User: The target is the immunity protein Imm1 from Planctomycetota.

Target sequence: MKIDDLSGSAETDDAAQIANRLRTIRVDRYGAFHISGDRDLPYISAHFNGDIAYIHYFTADDHPGFHPTDMAPPGCPDDVHFLNTDGSEAGAIDMPASTLVDAETAIHAILEFAATGDMPQSIQWFEL

Starting binder: MSLEQFLKILKFLFRFLKSRYKNGKISLEKFEIRAQVFLKYAKRYFPNNFDNFSSDDIDAFESAKFYFAFEQ

In silico complex, binder last:
Amino acid sequence: MKIDDLSGSAETDDAAQIANRLRTIRVDRYGAFHISGDRDLPYISAHFNGDIAYIHYFTADDHPGFHPTDMAPPGCPDDVHFLNTDGSEAGAIDMPASTLVDAETAIHAILEFAATGDMPQSIQWFEL
Amino acid sequence: MSLEQFLKILKFLFRFLKSRYKNGKISLEKFEIRAQVFLKYAKRYFPNNFDNFSSDDIDAFESAKFYFAFEQ
Repeated sequence: MKIDDLSGSAETDDAAQIANRLRTIRVDRYGAFHISGDRDLPYISAHFNGDIAYIHYFTADDHPGFHPTDMAPPGCPDDVHFLNTDGSEAGAIDMPASTLVDAETAIHAILEFAATGDMPQSIQWFEL
Repeated sequence: MSLEQFLKILKFLFRFLKSRYKNGKISLEKFEIRAQVFLKYAKRYFPNNFDNFSSDDIDAFESAKFYFAFEQ
């Protein structure tokens, strides 16, 4: 797996190393990751703000992808702020609670993607 | 899906691409190609809001700049 994040880039297939990067590479509360195999597609874009995450699965060149639905953690704010992989507020996004998951759910899904190379089945996906 | 929710998702899509381009992870050409895909889906769901946009009139990079201007 190739991982781009706020600290740089890494290549690893070790689930423990992947999970450690996803849990620890933050600027303040914010994490931002691009996770892919050897091919350009599919890949996951993963964004963290503390214990809340937004993940997006990109399946094909001609498809805008998938986001979670109906998985918001208890007490999730109506909108949550995230950074992108450039780490700047100019690239920041605000995502509605209906598209969010807790951070550990996102990490589990990314480990599933890393192991299978396919769409994580642990996420309830909404197709765009 | 409401237009408001869709615009947040579309903003994510374009800002994600812009972030990848600025970090040197994708070329301008790849950025433009993928931005056109996202614009195509916007036109499909909300043609009244995006019906004047085309690949011939607005390149993918300018479409991304235009879209992000709504978030001022």

All structures and binding effects here come from computation, not measurement. What does I9M do to the binder?

Expert: It underperforms in silico. In the first helix, I9 rests against target H67 and L128. Methionine keeps L128 but trades H67 for Y54, H56 and M95. The binder shifts, and its K8 loses a salt bridge to target D79, so the longer side chain may be nudging the helix out of place.

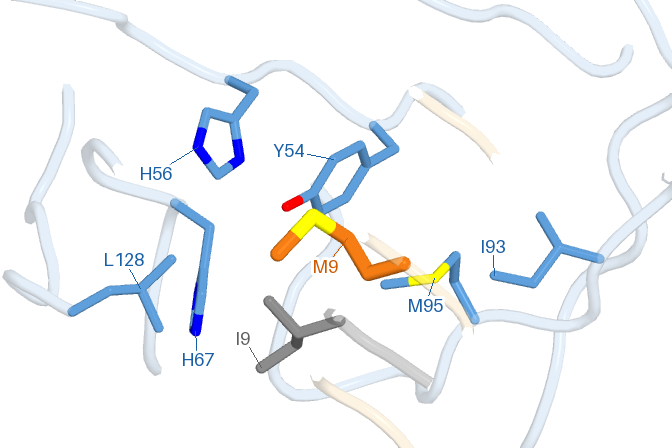
I9M near target Y54, H56, H67, M95 and L128, with the old side chain gray, the new one orange and the target's residues blue. Here and below, any dashes link polar atoms that lie close in one sampled model; the text goes by what most predictions agree on, which may be fewer bonds.

User: What about R20Y, further along that helix?

Expert: Predicted binding is greatly reduced. R20 forms a salt bridge with target D4 and lies against H34. Tyrosine has no positive charge to offer D4, which may contribute, but the mutant cannot be placed reliably enough to read its contacts.

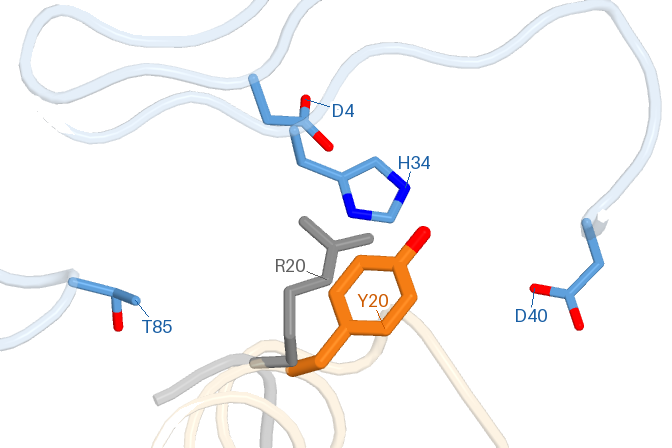
R20Y with target D4, H34, D40 and T85.

User: How does F12H fare?

Expert: It is predicted to be harmful. F12, in the middle of the first helix, nestles among target H47, Y54, H56, F58, I93 and M95. Histidine gains a hydrogen bond to H47 but loses H56 and F58. This largely aromatic and hydrophobic pocket seems to prefer a nonpolar ring.

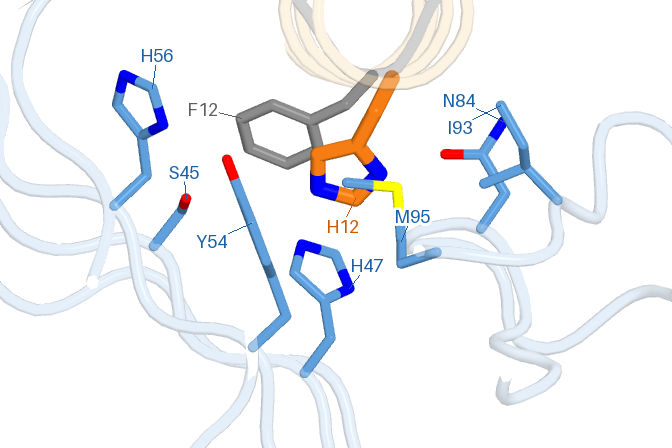
F12H among target H47, Y54, H56, I93 and M95.

User: And F12I together with F38T?

Expert: The pair underperforms badly in silico. It removes both the ring in that pocket and a ring on the second helix that touches target F58 and P64. Lost hydrophobic packing is a plausible cause, but no dependable binding pose emerges, and the two effects cannot be separated.

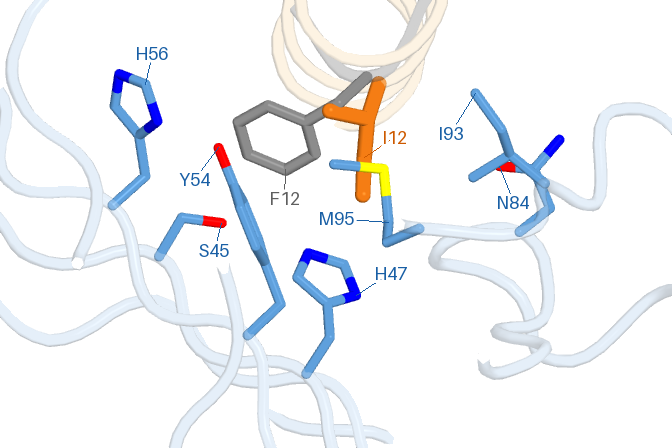
F12I beside target H47, Y54, H56, I93 and M95.

User: What happens with Q5D, I9V and S19A, all in the first helix?

Expert: Predicted binding is improved, and this mutant becomes the working design. Q5 only grazes the target, whereas D5 sits against target P96 and hydrogen-bonds to S98. The smaller V9 retains target H67 and L128. A19 stays against target N84 and D86, giving up serine's hydrogen bonds to T85 and D86. Binder R20 also gains a hydrogen bond to target H34. Aspartate's new bond may help, though no single mutation can take the credit.

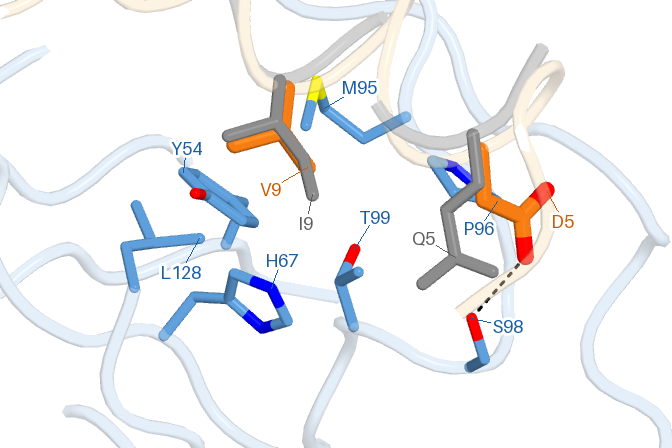
I9V and Q5D with target H67, P96, S98, T99 and L128.

User: From there, what do V9Y and R20K do?

Expert: They are predicted to be very harmful, and the model finds no convincing arrangement of the complex. Tyrosine may be too bulky for valine's place by target H67 and L128. Lysine keeps the charge but lacks arginine's flat guanidinium group, which may matter for engaging target D4 and H34 together. Either could be responsible.

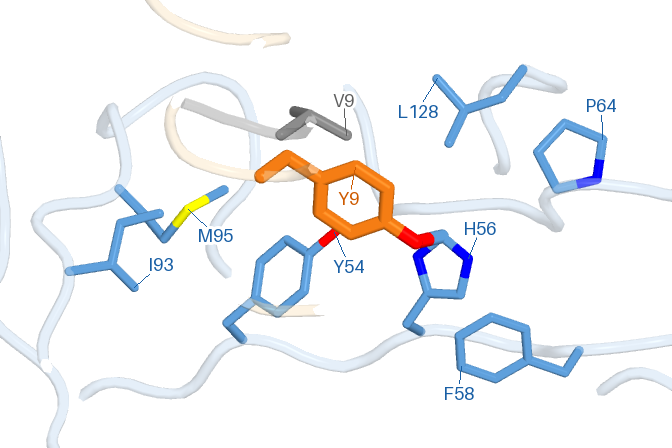
V9Y near target Y54, H56, F58, M95 and L128.

User: How about F16W with F38L?

Expert: Predicted binding is essentially unchanged, so the working design stays. In the first helix, F16 contacts target Y43, S45 and F58. Tryptophan keeps these, extends to H34, H47 and T85, and hydrogen-bonds to Y43. Meanwhile, L38 nearly loses touch with target P64. A larger ring appears to fit at 16, but the added contacts bring the pair no net gain.

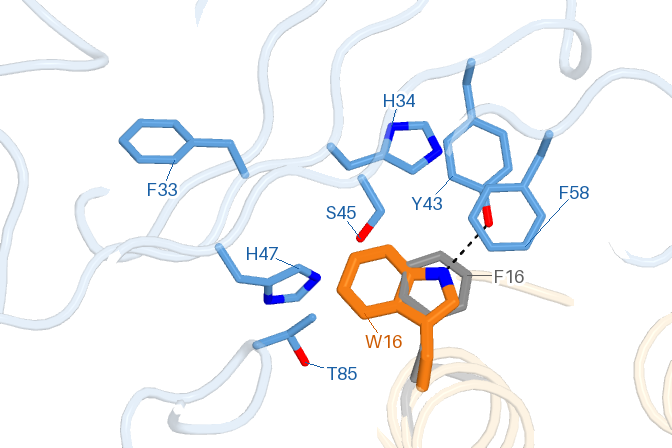
F16W among target H34, Y43, S45, H47, F58 and T85.

User: What about F16Q alone?

Expert: It outperforms the working design in silico and replaces it. Glutamine gives up target Y43 and F58, but hydrogen-bonds to S45 and touches H47 and T85. The backbone of binder R15 also gains a hydrogen bond to target N84. Although this site accommodates rings, its polar lining probably suits an amide better.

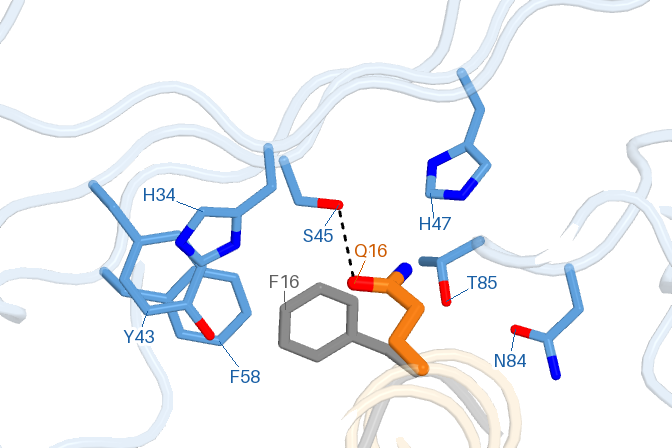
F16Q with target Y43, S45, H47, F58 and T85.

User: What comes of F12W, L13I and R20A?

Expert: This mutant falls far short of the working design in silico. W12 keeps phenylalanine's neighbors and adds target N84, while I13, like leucine, lies against target H56 and F58. A20, however, no longer reaches target D4 or H34. That is the clearest loss, though the bigger ring or the altered branching could also strain the fit.

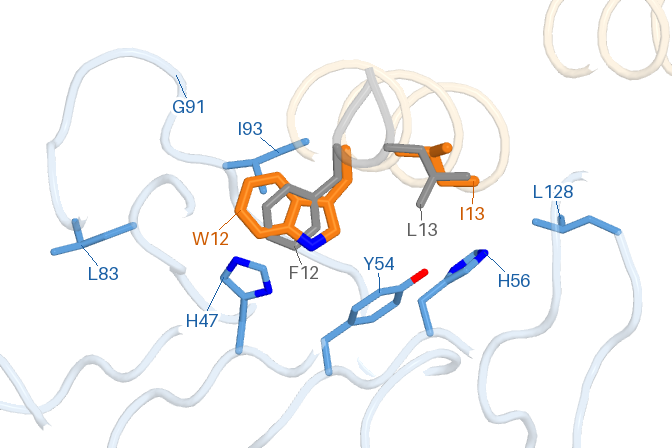
F12W and L13I near target H47, Y54, H56 and I93.

User: And F6L, R20G and K25Q?

Expert: Predicted binding is reduced. Early in the first helix, L6 barely reaches target L128, which F6 contacts. Both R20 and K25, in the loop between the helices, form salt bridges with target D4, and neither replacement holds a steady contact. Leaving D4 without these partners is a likely cost, and glycine may also loosen the helix.

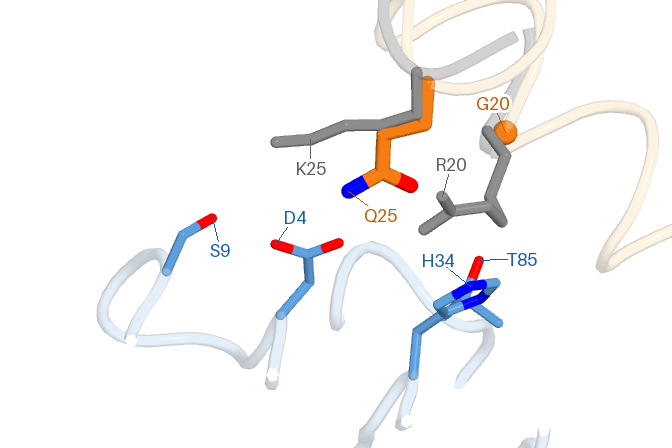
R20G and K25Q with target D4, S9, H34 and T85.

User: What does F38L do by itself?

Expert: It is predicted to be harmless, but offers no clear gain and is not kept. Phenylalanine leans on target P64, while leucine only brushes it. That contact seems to contribute little, which also suggests that F16W was close to neutral in the earlier pair.

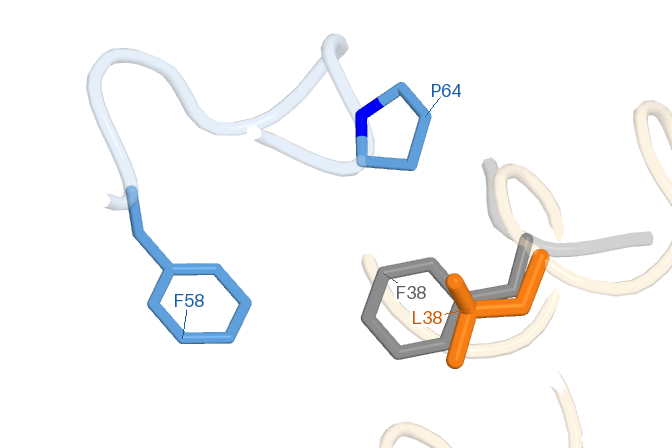
F38L beside target F58 and P64.

User: How do R15Y, K30E and F38T fare together?

Expert: They underperform in silico. In the first helix, Y15 keeps the contacts with target N84 and G91 but loses arginine's hydrogen bond to the A92 backbone. In the second, K30 forms salt bridges with target D40 and D61, whereas E30 puts a negative charge near D40. T38 lets go of target P64. Since F38L is tolerated, repulsion and the lost polar bonds are the likelier causes.

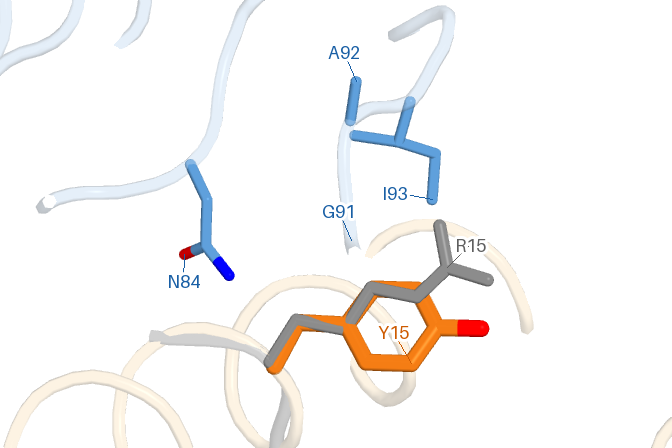
R15Y with target N84, G91, A92 and I93.

User: What about K8E, R15E and V37S?

Expert: Predicted binding is sharply reduced. E8, in the first helix, loses lysine's salt bridge to target D79 and only skims P96. E15 loses the hydrogen bond to target A92. On the second helix, S37 keeps target D62 but drops H63. Reversing two positive charges against an acidic target plausibly hurts, although each mutation's share is unknown.

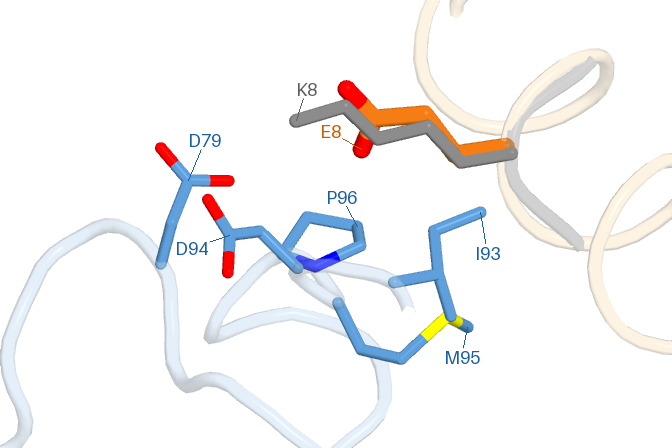
K8E near target D79, I93, D94, M95 and P96.

User: And R20I with Y41H?

Expert: The combination is predicted to be harmful. I20 cannot form the salt bridge to target D4 and hardly meets H34. On the second helix, Y41 spans target P64 and L128, while the smaller histidine reaches only P64. Both losses may count, and the first fits the pattern of the other R20 mutants.

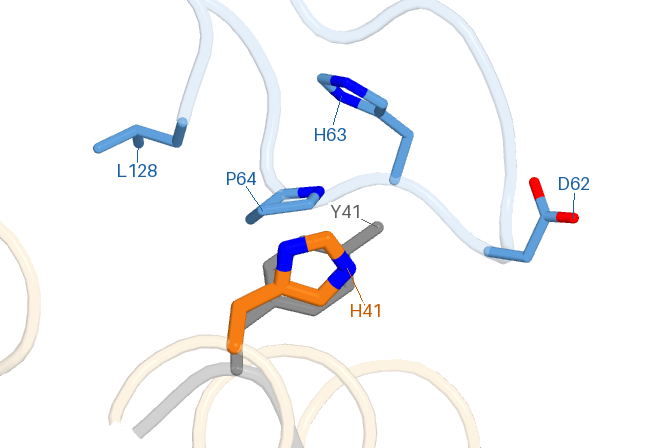
Y41H with target D62, H63, P64 and L128.

User: What happens with K8I, V9S and F12L?

Expert: This mutant underperforms by a wide margin in silico, with no trustworthy pose to inspect. It removes the charge that pairs with target D79, puts a polar group where valine meets H67 and L128, and takes the ring from the pocket by Y54 and M95. Together, these changes may undo the first helix's hydrophobic anchoring.

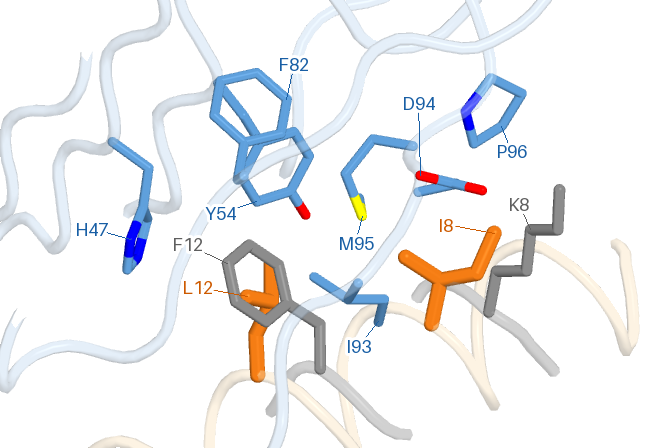
F12L and K8I near target Y54, F82, I93, M95 and P96.

User: How about F6I and N23Q?

Expert: They are predicted to be helpful and join the working design. I6 largely withdraws from target L128. In the loop, the longer Q23 settles against target D86, which asparagine only grazes. Binder K8 exchanges its salt bridge to target D79 for contact with I93 and a hydrogen bond to the D94 backbone. With gains and losses mixed, the contacts do not clearly explain the improvement.

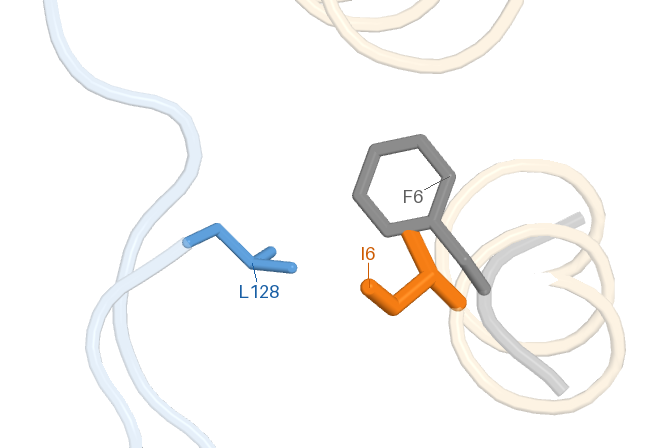
F6I beside target L128.

User: Which design is best overall?

Expert: The one carrying Q5D, F6I, I9V, F16Q, S19A and N23Q. It far outperforms the starting binder in silico, and its interface is modelled with confidence.

Final binder: MSLEDILKVLKFLFRQLKARYKQGKISLEKFEIRAQVFLKYAKRYFPNNFDNFSSDDIDAFESAKFYFAFEQ

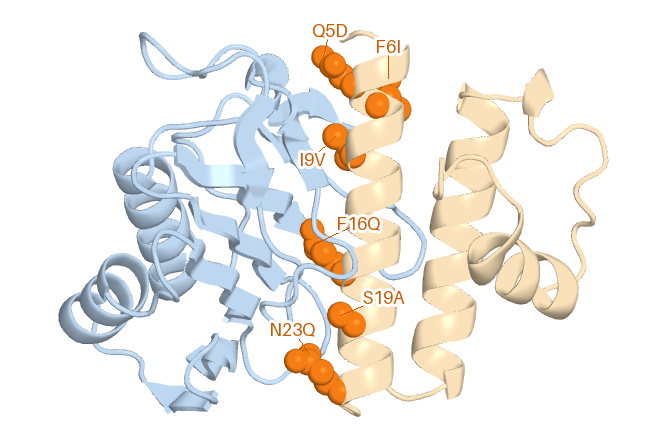
The whole final complex, with the target pale blue, the binder pale orange and side chains that differ from the start as orange spheres.

User: So what does this target want from a binder?

Expert: The predictions favor a hydrophobic core on the first helix: phenylalanine at 12 among target H47, Y54, I93 and M95, compact valine at 9 against H67 and L128, and leucine at 13 against H56 and F58. Beside that core, they favor glutamine at 16, hydrogen-bonding to target S45. Aspartate at 5, isoleucine at 6, alanine at 19 and glutamine at 23 are supported only in combination.

Around the edge, they favor positive side chains: binder R20 and K25 for target D4, K30 for D40 and D61, and K8 and R15 for the target backbone at D94 and A92. On the second helix, Y41 covers target P64 and L128, while position 38 accepts leucine as well as phenylalanine.

The predictions argue against replacing F12 or R20, since every such mutant does worse, even with tryptophan at 12 or lysine at 20. They also disfavor long, bulky or polar residues at 9 and glutamate at 8, 15 or 30, though much of that evidence comes from combined mutations.